Student: The target is a YlbF family regulator.

Target sequence: MRQVINESKQLNEHIRASEEYRTYLRTKQALLENEELSRHLQEFRAKNYELQNRQGVNPYDEMIELTREYDELLHNSVVSDFLQAEQQICKLLQRVFDSIAEGLEFDYINE

Starting minibinder: SISARMASKASPSAKEFAELYIEKRRSGKVSAEDVDRIYLNYLAGLRPEEQILFFFYLDLKRKQ

Backbone model:
């Protein structure tokens, strides 16, 4: 147990040192320093979240329309850099979690 | 599997979007660049934890 936990802490250190995480922090800082861009992005995210939570709505068509409405914001380099960096660190984390879980077999006792 | 359980936690709308993305990417009827742009902008509206669940679901469906 102790060795496994120590190795997981080393993995966390490697993730924090990764280009993906460092780019995320750098782009987030640049975005937060621009209050107008930060406000616009938060507005877009709130509308996007509302679309995704409506029953019976095909999100693809509505997402196209929302993306068009916010086209200038989403093409802004500060915003675009942040969104791409965020997606990359999330993808890295998903791959790390998948790798940690690979091959672990858990059976339901009730079966 | 644990990965399948994580994938199952993606929202219904996220699952629909992931399957539509796979279909449109495979069909070739729309340029790959246009499909990938919509995909990136869709993810832009998700919280990080929701993006992670989306990636679990997407990977599961690609393997099928």
């Amino acid at each position: 147990m102790r060795q496994v936990i120590n190795e997981s802490k080393q993995l966390n250190e490697h993730i924090r040192a990764s280009e993906e995480y460092r780019t995320y922090l750098r782009t987030k800082q640049a975005l937060l320093e621009n209050e107008e861009l930060s406000r616009h992005l938060q507005e877009f995210r709130a509308k996007n979240y509302e679309l995704q939570n409506r029953q019976g709505v095909n999100p693809y068509d509505e997402m196209i329309e929302l993306t068009r409405e916010y086209d200038e914001l989403l093409h802004n380099s500060v915003v675009s850099d942040f969104l791409q960096a965020e997606q990359q660190i999330c993808k890295l984390l998903q791959r790390v979690f998948d790798s940690i879980a690979e091959g672990l077999e858990f059976d339901y006792i009730n079966e | 599997s644990i990965s399948a359980r994580m994938a199952s936690k993606a929202s219904p709308s996220a699952k629909e979007f992931a399957e539509l993305y796979i279909e449109k990417r495979r069909s070739g009827k729309v340029s790959a660049e246009d499909v990938d742009r919509i995909y990136l902008n869709y993810l832009a509206g998700l919280r990080p934890e929701e993006q992670i669940l989306f990636f679990f679901y997407l990977d599961l469906k690609r393997k099928q």

All structures here are computed, and every judgment about binding is drawn from them rather than from measurement.

With the starting design as the reference, what does tyrosine in place of the binder's Ala44 do?

Tutor: The modelled interface holds steady. Like alanine, tyrosine in this third-helix position rests against target Leu83 and hydrogen-bonds through its backbone to target Arg45. The ring finds no new partner, and alanine stays.

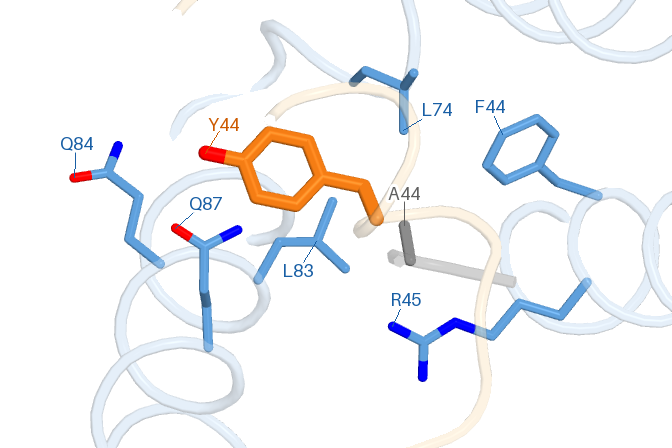
Tyrosine (orange) in place of binder Ala44 (gray), with target residues including Arg45 and Leu83 in blue. Dashes in these pictures mark polar contacts in a single prediction; only those that persist from model to model count as bonds in the text.

Student: What about leucine in place of Ala44, with valine in place of Phe55?

Tutor: The modelled interface deteriorates sharply, and the binder has no reliable placement. On its fourth helix, Phe55 covers target Cys90, Lys91 and Gln94. Valine may be too short for that job, but the trial cannot separate the two mutations.

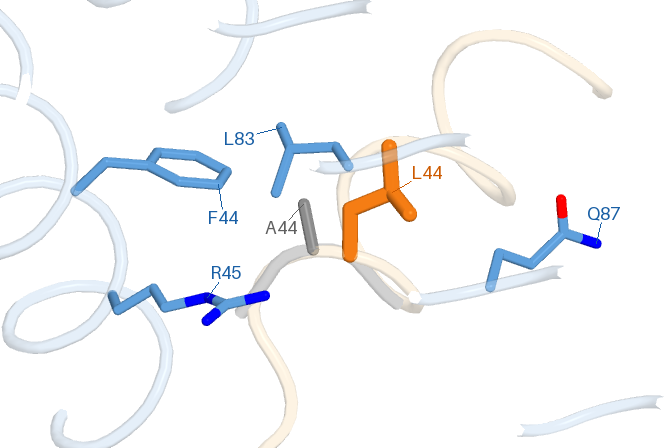
Leucine in place of binder Ala44, with target Phe44, Arg45, Leu83 and Gln87.

Student: And phenylalanine in place of Leu20, plus glutamate in place of Ala44?

Tutor: There is a large deterioration, with no dependable model of the complex. In the reference, these residues touch target Tyr60 and Leu83, respectively. A charge beside that leucine could be costly, though the bulkier ring might also be responsible.

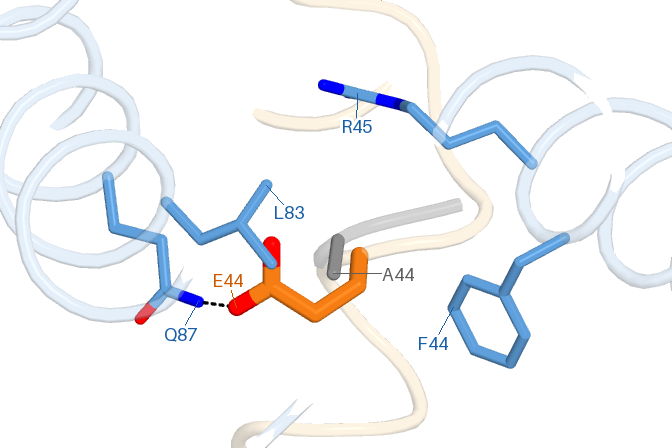
Glutamate in place of binder Ala44, near target Arg45 and Leu83.

Student: How does isoleucine in place of Arg5 fare alongside glutamate in place of Gly45?

Tutor: The modelled interface deteriorates severely, leaving the binder's position uncertain. Both original residues only graze the target, the arginine at Phe106 and Tyr108, the glycine around Asn48 and Gln52. Perhaps glutamate lacks room where glycine fits, but neither mutation is tested alone.

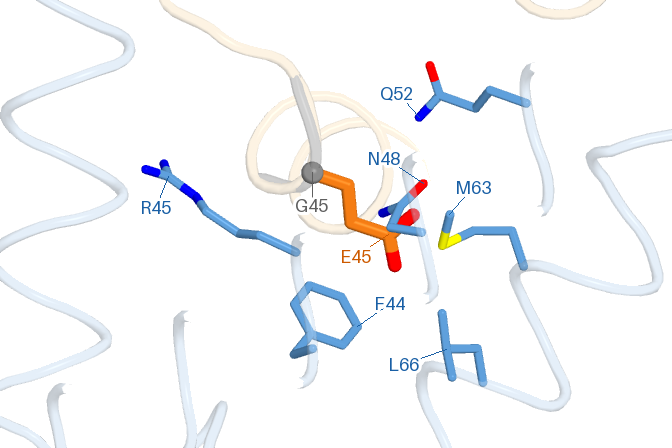
Glutamate in place of binder Gly45, overlaid on the reference pose near target Phe44, Asn48 and Gln52.

Student: What happens with lysine in place of Pro48?

Tutor: The modelled interface is about as good as before. Proline hardly reaches target Glu86 and Cys90, whereas lysine contacts both, forming a salt bridge to the glutamate and a hydrogen bond to target Tyr24. However, binder Gln51 loses its hydrogen bond to that glutamate, so gains and losses may cancel.

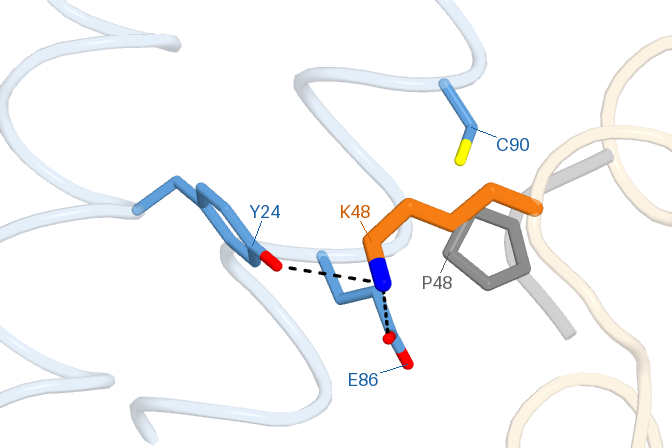
Lysine in place of binder Pro48, with target Tyr24, Glu86 and Cys90.

Student: And glutamine in place of Phe56?

Tutor: It makes little difference to the modelled interface overall. The fourth-helix phenylalanine lies against target Gln94, Phe97 and Asp98, while glutamine keeps only Gln94. The ring appears dispensable, though Phe56 stays in the reference.

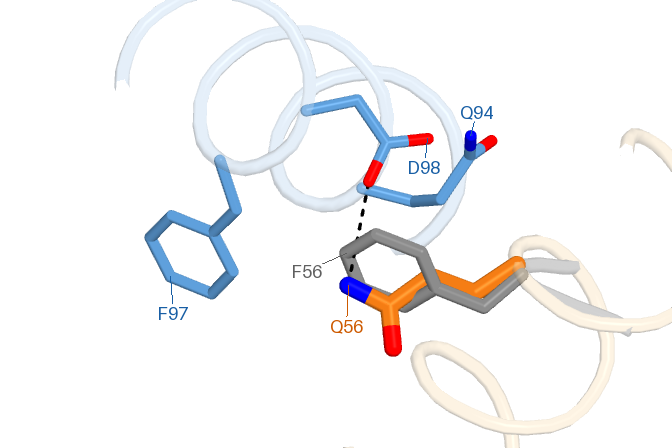
Glutamine in place of binder Phe56, with target Gln94, Phe97 and Asp98.

Student: What comes of tryptophan in place of Ile52?

Tutor: The modelled interface deteriorates. Isoleucine sits in a largely nonpolar patch of target Cys90, Leu93, Gln94 and Phe97. Tryptophan loses Cys90 and gains no partner, suggesting that a compact, branched side chain fits better.

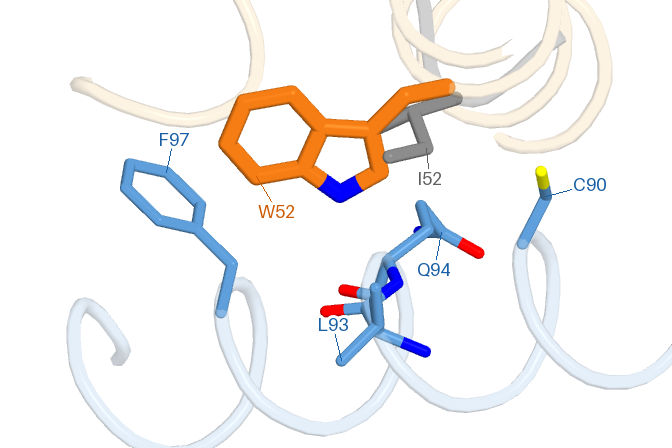
Tryptophan in place of binder Ile52, with target Cys90, Leu93, Gln94 and Phe97.

Student: How about tyrosine in place of Phe56?

Tutor: The modelled interface deteriorates greatly, and no trustworthy arrangement emerges. Tyrosine adds only a hydroxyl to the ring lying against target Gln94, Phe97 and Asp98. Since glutamine is tolerated, polarity alone is an unlikely cause; the rigid ring may hold its hydroxyl somewhere it cannot fit.

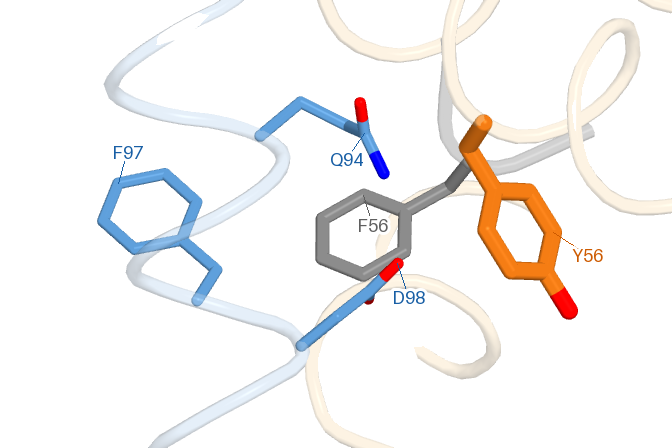
Tyrosine in place of binder Phe56, with target Gln94, Phe97 and Asp98.

Student: What does tyrosine in place of Gln51 do?

Tutor: It makes the modelled interface deteriorate. Tyrosine keeps glutamine's hydrogen bond to target Glu86 and contact with Cys90, and also reaches Gln87. But neighbouring binder Ile52 loses target Cys90 and Leu93, so the ring may displace more useful packing.

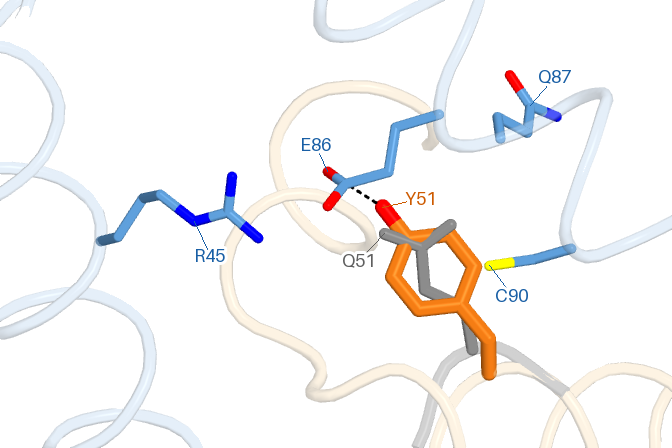
Tyrosine in place of binder Gln51, near target Glu86, Gln87 and Cys90.

Student: And histidine in place of Phe56?

Tutor: Here too the modelled interface deteriorates. Histidine hydrogen-bonds to target Asp98 but gives up Gln94 and Phe97. Binder Ile2 and Ser3 lose their first-helix contacts, and binder Asp59 sits near the like-charged Asp98. These wider changes may explain why histidine fares worse than glutamine.

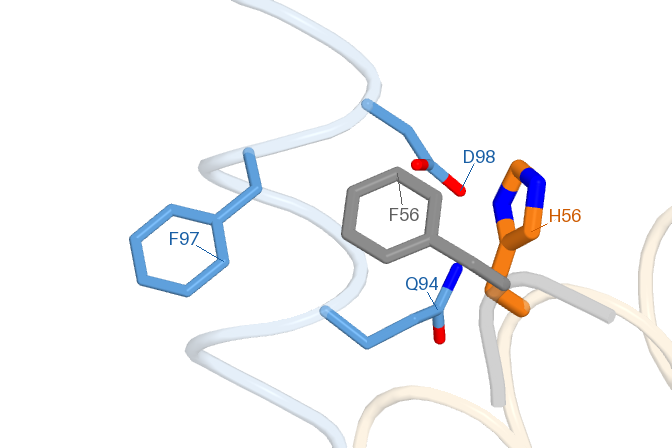
Histidine in place of binder Phe56, with target Gln94, Phe97 and Asp98.

Student: Suppose the binder has methionine in place of Tyr42 and tyrosine in place of Leu43?

Tutor: With that pair, the modelled interface deteriorates. Position 42 trades target Gln52 and Met63 for Tyr60, while position 43 still touches target Gln87. Losing the aromatic packing at 42 is a plausible cause, although the mutations are not separated.

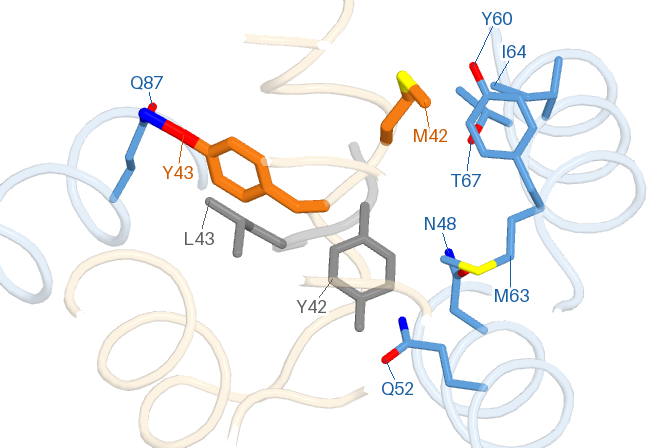
Methionine and tyrosine in place of binder Tyr42 and Leu43, near target Gln52, Tyr60, Met63 and Gln87.

Student: What about leucine in place of Glu50, together with tryptophan in place of Ile52?

Tutor: The deterioration is large, and the complex cannot be modelled with confidence. The tryptophan is already unfavorable alone, and leucine seems to compound the damage. Binder Glu50 merely brushes target Tyr49, so its contacts do not explain why.

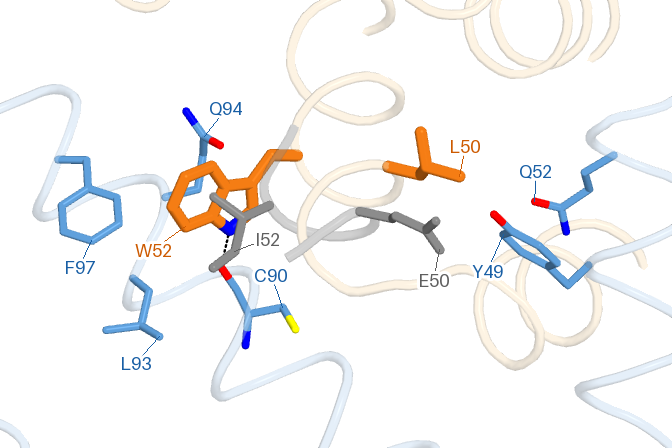
Leucine and tryptophan in place of binder Glu50 and Ile52, with target Tyr49, Cys90, Leu93 and Phe97.

Student: How does arginine in place of Ala44 fare?

Tutor: The modelled interface deteriorates, although the backbone hydrogen bond to target Arg45 and the contact with Leu83 both survive. Tyrosine is tolerated here, so size alone seems insufficient as a reason. A positive charge near the target's arginine may be the trouble.

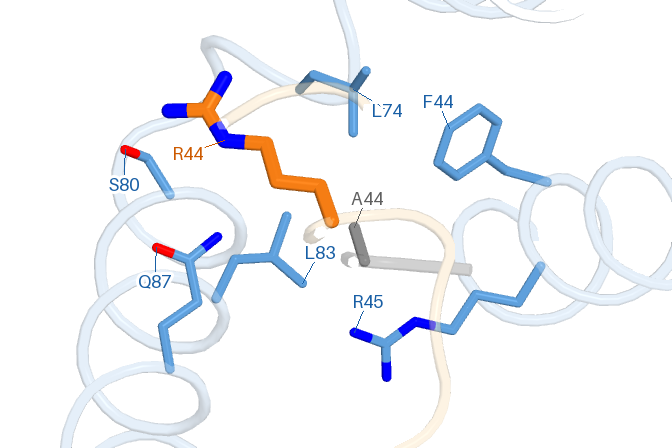
Arginine in place of binder Ala44, near target Phe44, Arg45 and Leu83.

Student: And tryptophan in place of Tyr42?

Tutor: The modelled interface improves, and this design becomes the reference. Tryptophan preserves tyrosine's packing against target Gln52 and Met63, while its backbone gains hydrogen bonds to target Asn48 and Gln52. The broader ring may seat the third helix more favorably.

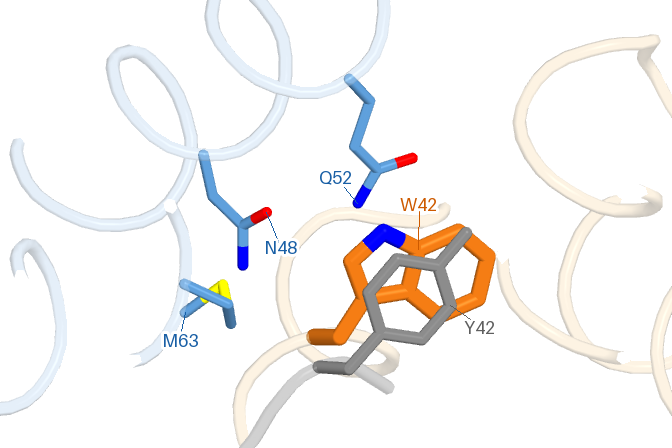
Tryptophan in place of binder Tyr42, with target Asn48, Gln52 and Met63.

Student: With Trp42 carried forward, what does asparagine in place of Ser13 do?

Tutor: The modelled interface stays about level. Either residue, on the second helix, hydrogen-bonds to the backbone of target Gln52. Asparagine adds some packing there, while binder Arg5 loses a hydrogen bond to the backbone of target Phe106. Serine is retained.

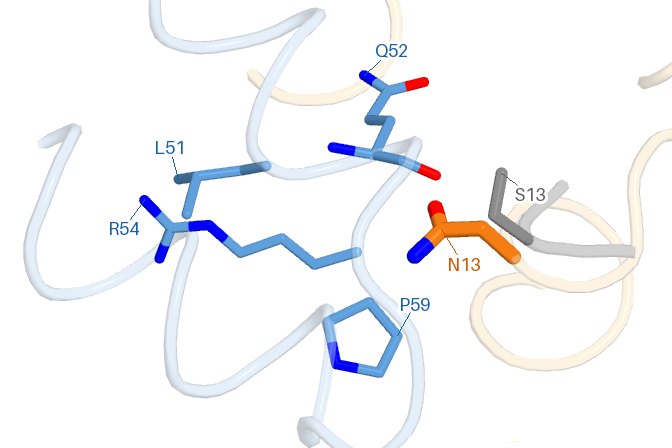
Asparagine in place of binder Ser13, near target Gln52, Arg54 and Pro59.

Student: What about phenylalanine in place of Arg37, with arginine in place of Leu40?

Tutor: Together they improve the modelled interface, and both join the reference. Binder Arg37 has only a glancing contact with target Thr67, whereas phenylalanine settles against Thr67, Leu74 and His75. Binder Leu40 touches target Gln84 and Gln87; arginine instead lies along Ser80 and Leu83, hydrogen-bonding to Ser80 and the Leu74 backbone, while its own backbone bonds to Gln87. The ring's packing and the arginine's polar reach could both help, but neither can be credited alone.

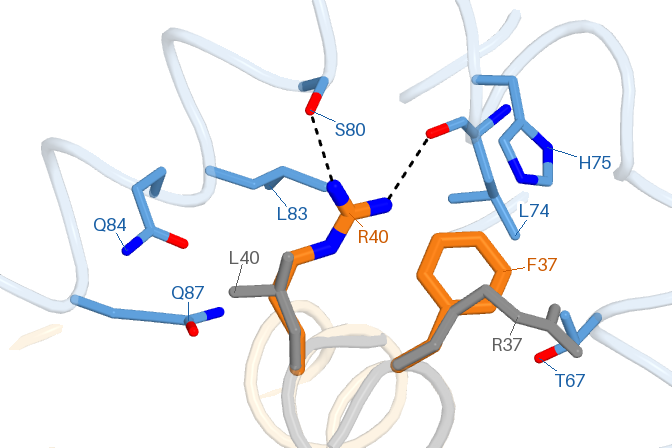
Phenylalanine and arginine in place of binder Arg37 and Leu40, near target Thr67, Leu74, His75, Ser80 and Leu83.

Student: On this reference, what happens with tyrosine in place of Phe56?

Tutor: The modelled interface deteriorates steeply. Tyrosine loses phenylalanine's contact with target Phe97 and scarcely meets Gln94 and Asp98. The binder's second helix also loses contacts with target Pro59 and Tyr60, suggesting that the hydroxyl disturbs how the whole binder sits. Phe56 stays.

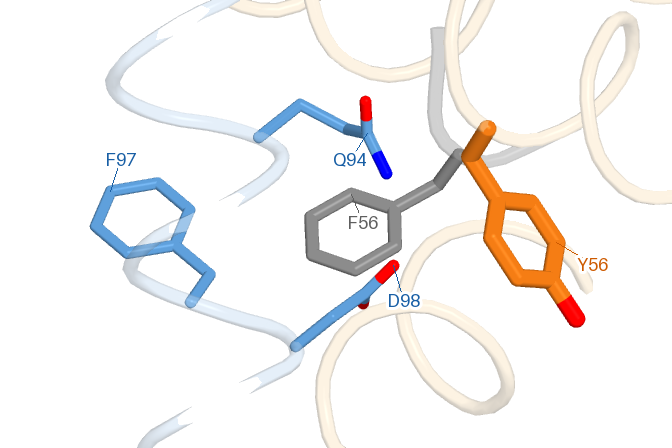
Tyrosine in place of binder Phe56, beside target Gln94, Phe97 and Asp98.

Student: Which design is best overall?

Tutor: The one with phenylalanine in place of Arg37, arginine in place of Leu40 and tryptophan in place of Tyr42. Its modelled interface improves greatly on the start and is confidently predicted.

Final sequence: SISARMASKASPSAKEFAELYIEKRRSGKVSAEDVDFIYRNWLAGLRPEEQILFFFYLDLKRKQ

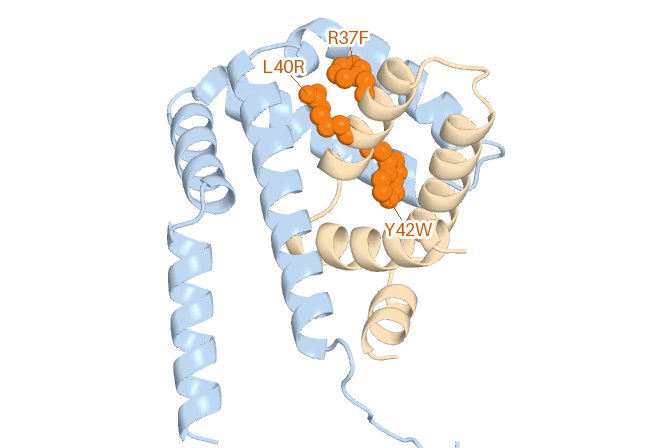
The final complex, with the target pale blue, the binder pale orange and the changed side chains as orange spheres.

Student: So what does this target want from a binder?

Tutor: On the binder's third helix, the predictions favor tryptophan at 42 against target Gln52 and Met63. They also favor, as a pair, an aromatic ring at 37 by target Leu74 and His75 and a long hydrogen-bond donor at 40 reaching target Ser80. Alanine suffices at binder position 44.

On the fourth helix, they favor compact, nonpolar Ile52 against target Leu93 and Phe97, and polar Gln51 beside target Glu86. Binder Phe55 and Phe56 cover the surface around target Gln94, although Phe55 is never changed alone and glutamine can replace Phe56.

In the binder, the predictions argue against arginine at 44, tyrosine at 51, tryptophan at 52, and histidine or especially tyrosine at 56. An added contact seems to be worth little when it unsettles the packing around it.